# A nanobody against a gammaproteobacterial lysozyme

A tryptophan on one of the target's helices is the most distinctive residue of this site, a largely helical surface where nonpolar side chains lie among charged ones. The target is a lysozyme from Gammaproteobacteria, and the binder is a nanobody (VHH), numbered sequentially along its chain. Nothing here is measured: all structures and effects on binding are model predictions.

Target sequence: IERKKYSDEEIAQRWVNDIKVAEKCVNDWANGKNLPQGAFEAAVSITFNVGCSKLKYSTLFKHAKNGDIQAMCDQFPRWKYANGKVLRGLEIRRQKERELCLADLHKS

Starting nanobody: QVQLQESGGGLVQPGGSLRLSCAASGTGIRRVFMGWYRQAPGKERELVASIRFGGEINYAESVEGRFTISRDNVKNTLYLQMNSLKPEDTAMYYCRDFVRDSWGQGTQVTVSS

Co-folded model of the target and the binder:
């Protein structure tokens, strides 16, 4: 019973490991090291959520590779489906990810 | 290379409130998985609250209902609102970014009459 705290830390570590896998995917397939900070974080977040294999050849990653950051960020809302249905939780998450993606662009 | 700086600690009477802030800067993933820990003298450091991207929040049982974790992604700041403070909440409070395993230097919270 006292071991719930240690189990929470183990769960946290597994989440961290999975995030690092997603980070490698973004670096390898989306030119992640050259992305603005928010775009990089958003790309890692969606990759963790959706999976590298689905995003690897996506239009989202193509825009990232080409440095088209606005176009990249505008792709996030398209990833809101599970089992052919729009899920409100995914829709909300994608909107927040798009906001993060744009956060560090210089826009006047 | 995430750098974290806590603020907002202080001395407060039982029943009082404080709001802790953690400003995050640097490169890497710093807005995805963060949390607050605390350590009282002579005790193990314990997770108080955590927040993951997507809004999943966890609280330690001892603070649930009294503390609220939140994040402002535009300001790149993590918050801990602490209400109904008790003497046993006295501790050094640390902000952590789990992905980079980065820690702030801590901010002292002291609850005493």

At the outset, the binder's F33 and R52 rest against that tryptophan, W15. The binder's I29 and R31 meet target E41, while its R96 and R100 form salt bridges with target E9 and E23, respectively. Each mutant is built on the current lead, the best design so far, and compared with it. All replacements are in the binder.

## R52M

Given R52M, the model expects improved binding. In CDR2, arginine touches only target W15, whereas methionine also reaches I19 and F48. A flexible, uncharged side chain probably suits this nonpolar patch better. The binder's V32 also gains target I19, and its E56 pairs with target R93. R52M is kept.

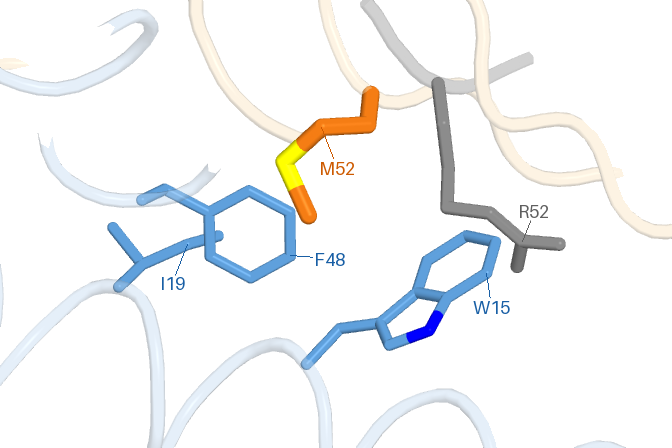
R52M beside target W15, I19 and F48, with the old side chain gray, the new one orange and target residues blue. Only one of the repeated predictions is pictured each time, with dashes for its possible hydrogen bonds; the text follows the consensus of the predictions, so the two can differ.

## G55D

Binding to the target under G55D is predicted to improve. This CDR2 glycine has no stable contact, but aspartate lies against target K96 and forms a salt bridge with it, a plausible source of the gain. In CDR1, I29 and R30 add hydrogen bonds to target Q37 and the K33 backbone, respectively. G55D joins the lead.

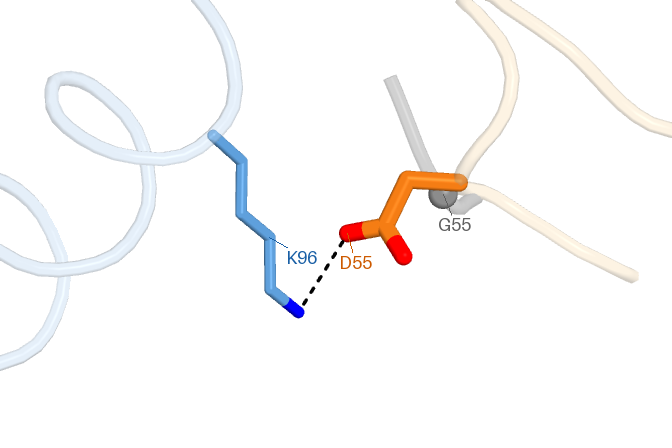
G55D beside target K96, with the old binder laid onto the new pose.

## F53L

Carrying F53L, the binder is predicted to bind worse than the current lead. F53, in CDR2, by now sits against target I19, V44, S45 and F48. Leucine keeps the others but misses I19, so it may fit this hollow less well. Hydrogen bonds around CDR1 also rearrange, which blurs the cause. Phenylalanine stays.

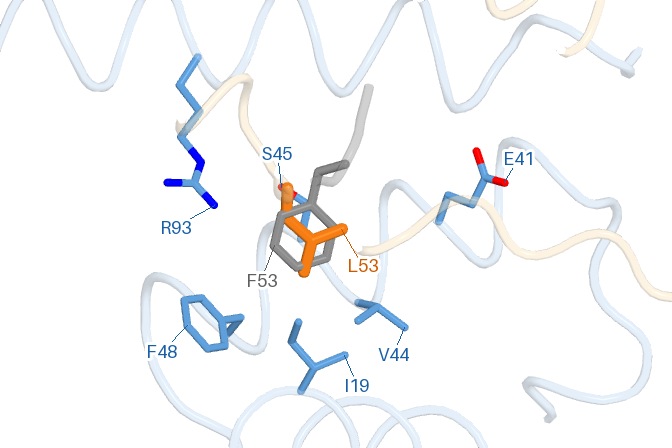
F53L among target I19, V44, S45 and F48.

## F53Y

Our model suggests that F53Y greatly hinders recognition of the target. Of the phenylalanine's partners, tyrosine retains only target S45, and the binder's D55 no longer packs against target K96. The added hydroxyl may be hard to accommodate among nonpolar side chains. The mutant is dropped.

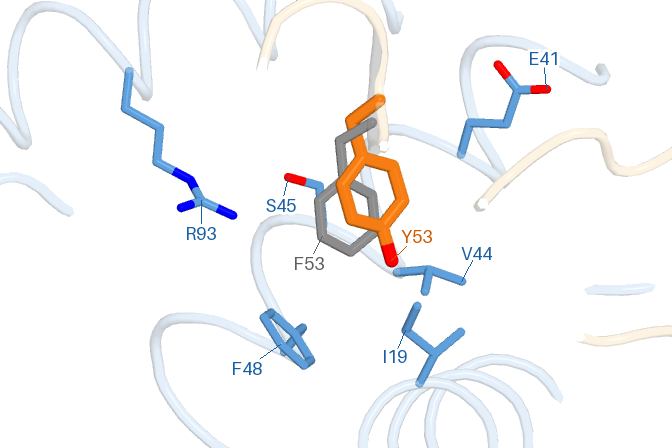
F53Y among target I19, V44, S45 and F48.

## I29F

With I29F, the binder likely ranks alongside the current lead. This CDR1 residue now binds target Q37 through its backbone, and phenylalanine does the same, which may explain why the side chain matters little. The binder's F53 loses target I19 without evident cost. The lead keeps isoleucine.

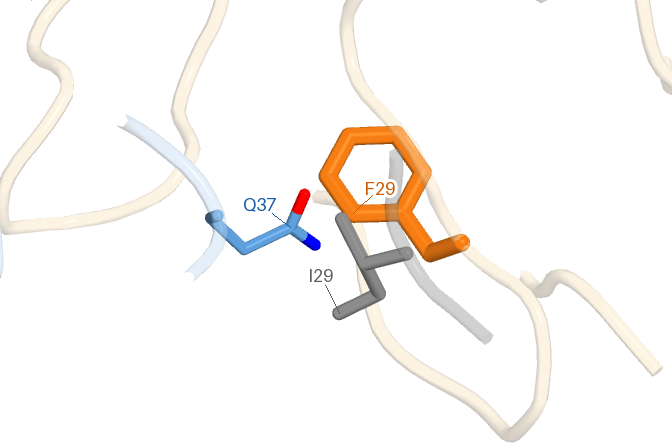
I29F beside target Q37.

## G54N

In the G54N variant, the computed bond with the target is weaker than in the current lead. The CDR2 glycine makes a backbone hydrogen bond to target E41. Asparagine gives this up and only grazes target L100, so its polar amide seems to offer little in return. The replacement is rejected.

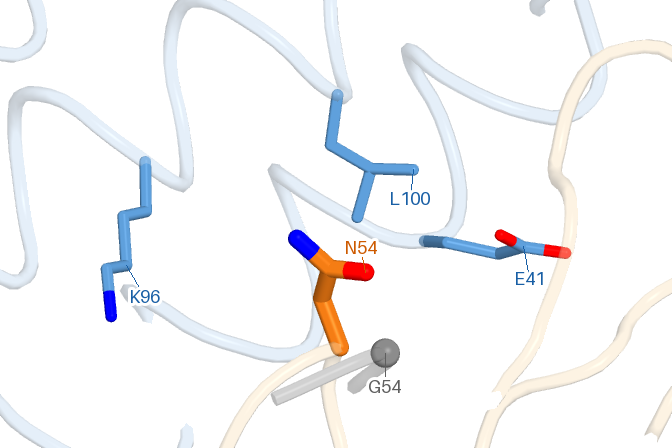
G54N near target E41, K96 and L100.

## G54I

Given G54I, the model expects improved binding. Isoleucine also forfeits the hydrogen bond to target E41, but it settles against target K96, E97 and L100. Both replacements at 54 bring new hydrogen bonds from binder R31 to target E41 and binder N76 to target Q37, so the difference probably lies in nonpolar packing, against the leucine and the carbon stems of the charged residues. Binder N73 also gains target L100. G54I is carried forward.

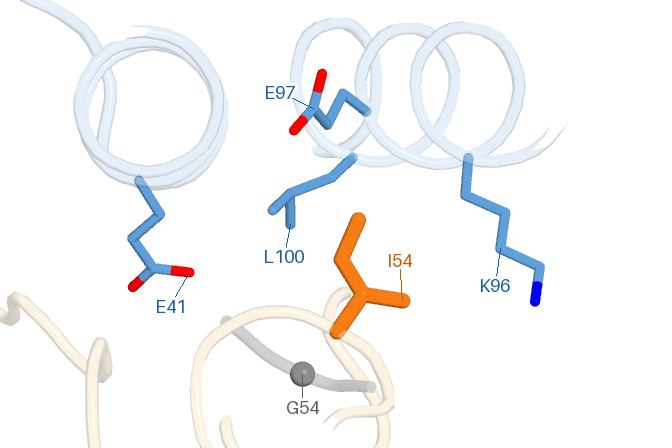
G54I near target E41, K96, E97 and L100.

## F98Y

Binding to the target under F98Y is predicted to be impaired. Either ring at this CDR3 position rests on target A12, and the contacts do not explain the loss. A hydroxyl may be unwelcome beside this nonpolar surface. The lead is unchanged.

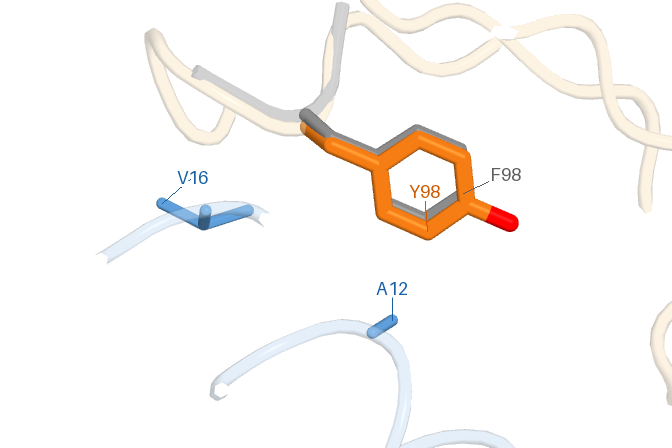
F98Y beside target A12 and V16.

## R30K

Carrying R30K, the binder is expected to bind worse than the current lead. The CDR1 arginine lies on target F40 and hydrogen-bonds to the backbone of target G32 and L35. Lysine keeps the charge and the F40 contact but loses those bonds, suggesting that the broad guanidinium group matters. Framework residues N73 and N76 also let go of the target. Arginine stays.

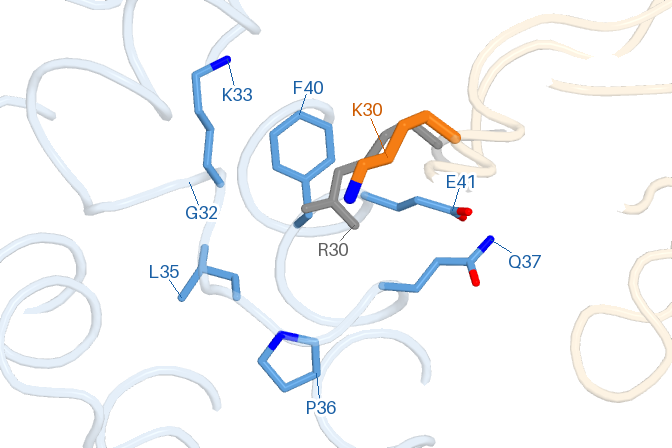
R30K near target G32, L35 and F40.

## F53V

Our model suggests that F53V has little effect on recognition of the target. Valine leaves target V44 and F48, keeps S45 and picks up E41. Elsewhere, binder V32, E56 and F98 gain target F40, W15 and V16, respectively, while binder I54 loses target L100 and V99 loses target I19. The new packing may offset the missing ring. With no clear gain, F53 stays.

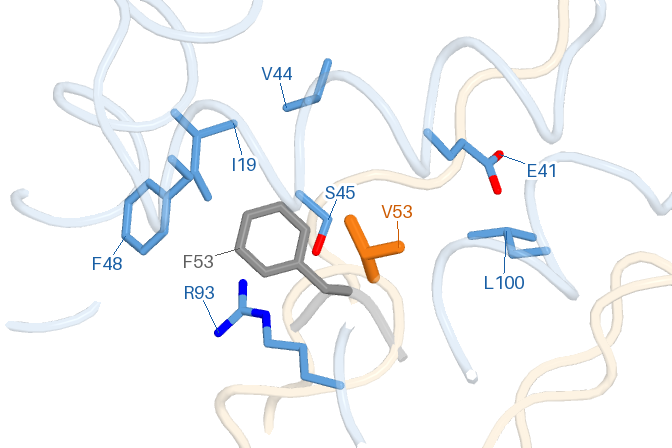
F53V near target E41, V44, S45 and F48.

## V32L+F98L

With V32L+F98L, the binder likely ranks above the current lead. In CDR1, V32 touches only target I19, whereas the longer leucine also reaches F40, E41 and V44. In CDR3, L98 just brushes target A12 and V16, where phenylalanine rests on A12. The binder's F53 regains target I19, and its N58 meets target W15. Fuller nonpolar packing at 32 is a plausible explanation, but neither replacement is tested alone. Both enter the lead.

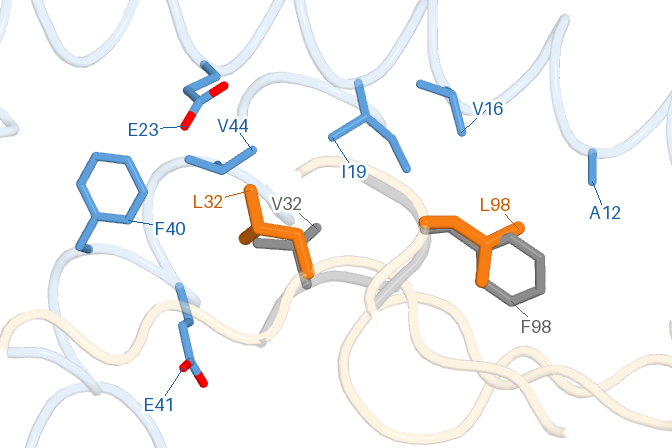
V32L+F98L with target A12, V16, I19, F40, E41 and V44.

## F53Y with L32 and L98 in place

In this F53Y variant, the predicted bond with the target is weaker than in the current lead. Tyrosine now holds target V44, S45 and F48 but still misses I19. The penalty is milder than before, yet the hydroxyl again appears a poor match for the hollow. Phenylalanine is retained.

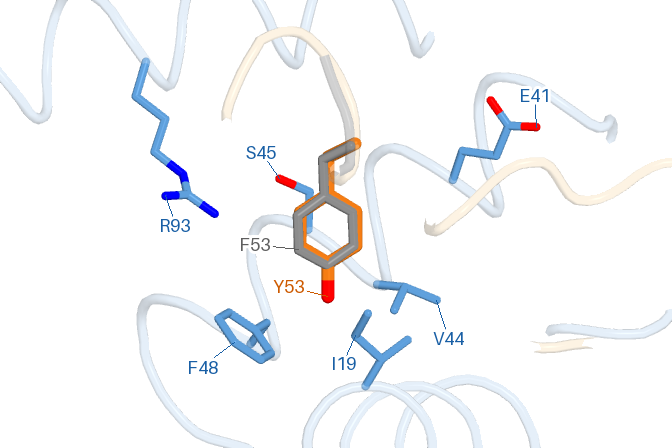
F53Y among target I19, V44, S45 and F48.

## R96K

Given R96K, the model expects greatly diminished binding. The binder's R96, in CDR3, forms a salt bridge with target E9, whereas lysine finds no lasting partner. Positive charge alone is apparently insufficient, and arginine's reach and ability to grip a carboxylate probably count. The mutant is discarded.

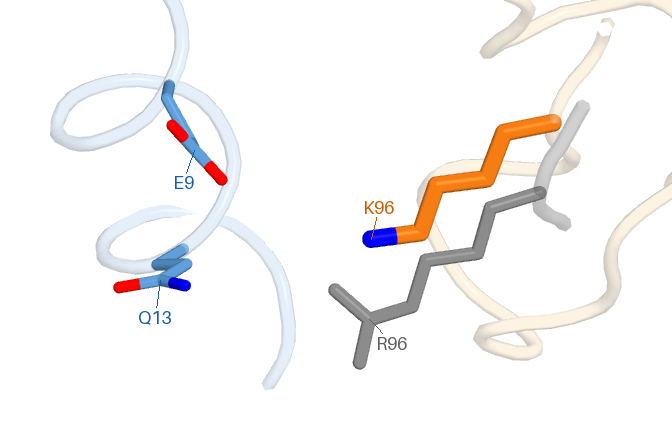
R96K near target E9 and Q13.

## N58G

Binding to the target under N58G is predicted to be preserved. The CDR2 asparagine leans on target W15, and glycine makes no stable contact. That touch seems dispensable, perhaps because the binder's F33 and M52 already cover the tryptophan. The lead keeps N58.

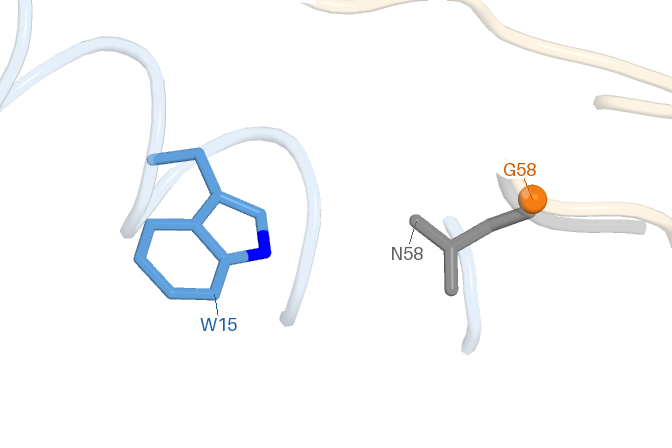
N58G beside target W15.

## F53M

Carrying F53M, the binder is modelled to bind worse than the current lead. Methionine reaches target I19, S45 and F48 but loses V44. Being nonpolar and touching I19 thus seem insufficient, and the flexible chain may fit less snugly than the ring. F53 remains.

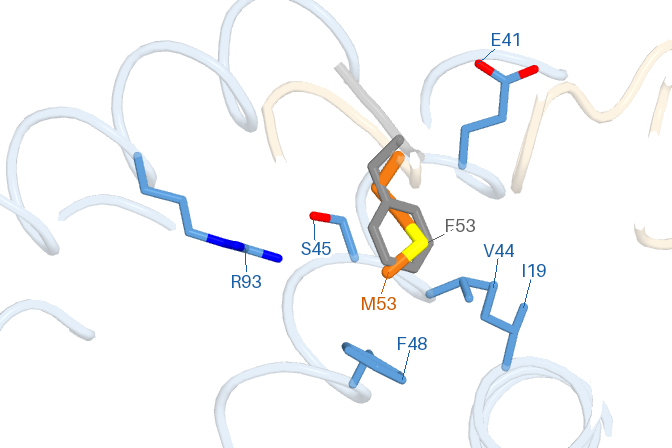
F53M among target I19, V44, S45 and F48.

## F53V+R100W

Our model suggests that F53V+R100W greatly hinders recognition of the target. Valine again trades the nonpolar hollow for target E41 and S45. In CDR3, tryptophan gives up the arginine's salt bridge to target E23 and scarcely meets that residue. Binder V99 also loses target I19. F53V alone makes little difference earlier, which casts suspicion on the lost bridge, but that lead differs from this one, so the blame is uncertain. Neither replacement is kept.

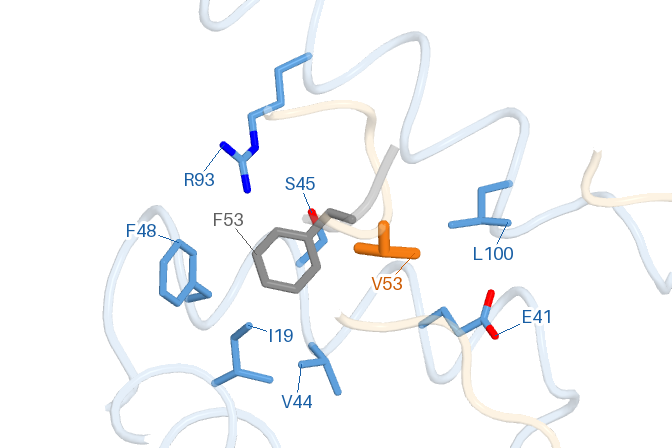
F53V near target I19, E41, V44, S45 and F48.

## N58L

With N58L, the binder likely ranks alongside the current lead. Leucine leaves target W15 and makes only glancing contact with target D8. Together with the glycine result, this suggests that position 58 contributes little. Asparagine stays.

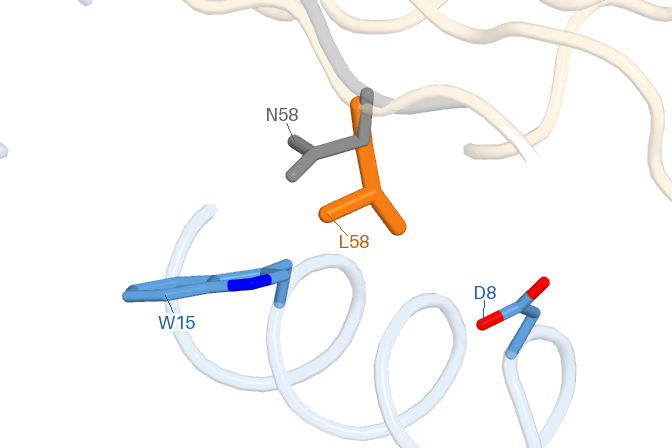
N58L near target D8 and W15.

## R31Y

In the R31Y variant, the computed bond with the target is about as strong as in the current lead. Either residue at this CDR1 position hydrogen-bonds to target E41 through its backbone, so the arginine's charge appears unnecessary in this pose. Binder N58 slips off target W15. The lead is unchanged.

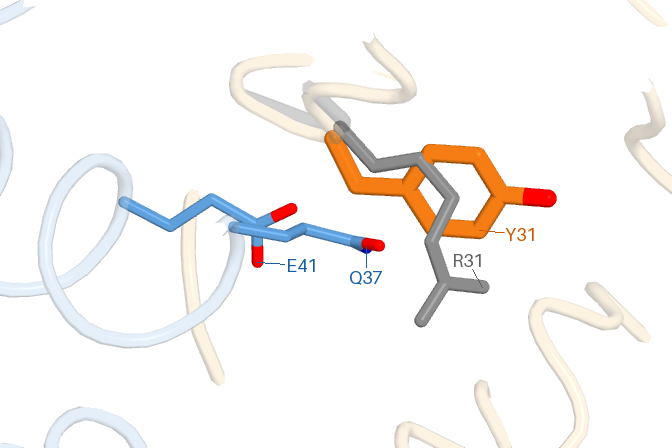
R31Y near target Q37 and E41.

## R96Y

Given R96Y, the model expects greatly diminished binding. Tyrosine loses the salt bridge to target E9, finds no steady substitute, and the pose shifts. Binder R31 gains bridges to target E41 and D104, but binder R30 releases the target backbone at K33 and L35, and binder L32 leaves target I19. As with lysine, losing the E9 pairing is the likely cause. R96 stays.

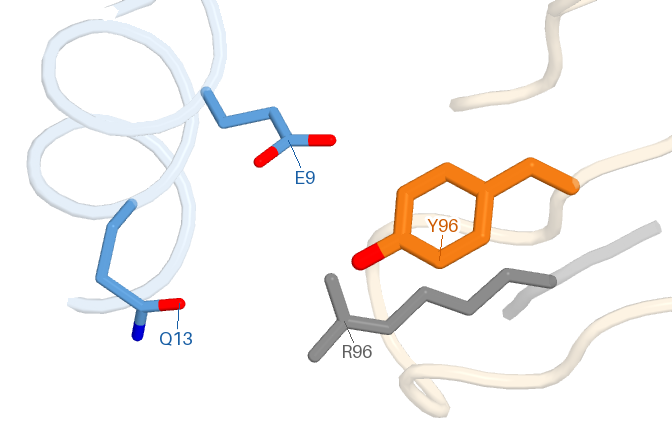
R96Y near target E9 and Q13.

## The resulting design

The best design overall carries V32L+R52M+G54I+G55D+F98L. It is predicted to bind far better than the starting nanobody, and the model is confident of its interface.

Final sequence: QVQLQESGGGLVQPGGSLRLSCAASGTGIRRLFMGWYRQAPGKERELVASIMFIDEINYAESVEGRFTISRDNVKNTLYLQMNSLKPEDTAMYYCRDLVRDSWGQGTQVTVSS

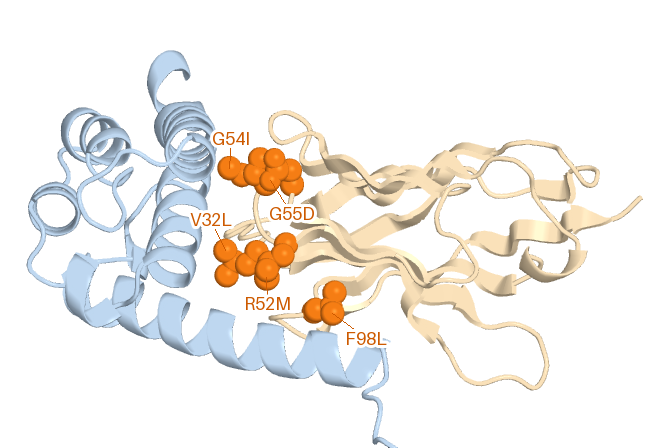
The whole final complex, with the target pale blue, the binder pale orange and side chains that differ from the start as orange spheres.

## What this target wants

The predictions favor nonpolar cover for the patch formed by target W15, I19, F40, V44 and F48, supplied by binder L32, F33, M52 and F53. Methionine is preferred to arginine at 52, and leucine at 32 is supported only jointly with leucine at 98. Nothing tried at 53 beats phenylalanine: valine matches it in one setting, while leucine, methionine and especially tyrosine fall short. Beside target K96 and L100, the model favors a nonpolar isoleucine at binder 54 and an acidic aspartate at 55.

Around this core, the predictions favor particular arginines. Binder R96, paired with target E9, is the clearest requirement. Binder R30 suits the target backbone around L35, and binder R100 is probably worth keeping opposite target E23. Binder positions 29, 31 and 58 tolerate the replacements tried.

The model disfavors hydroxyl-bearing rings at binder 53 and 98, asparagine at 54, tyrosine at 96, and lysine as a stand-in for arginine at 30 or 96.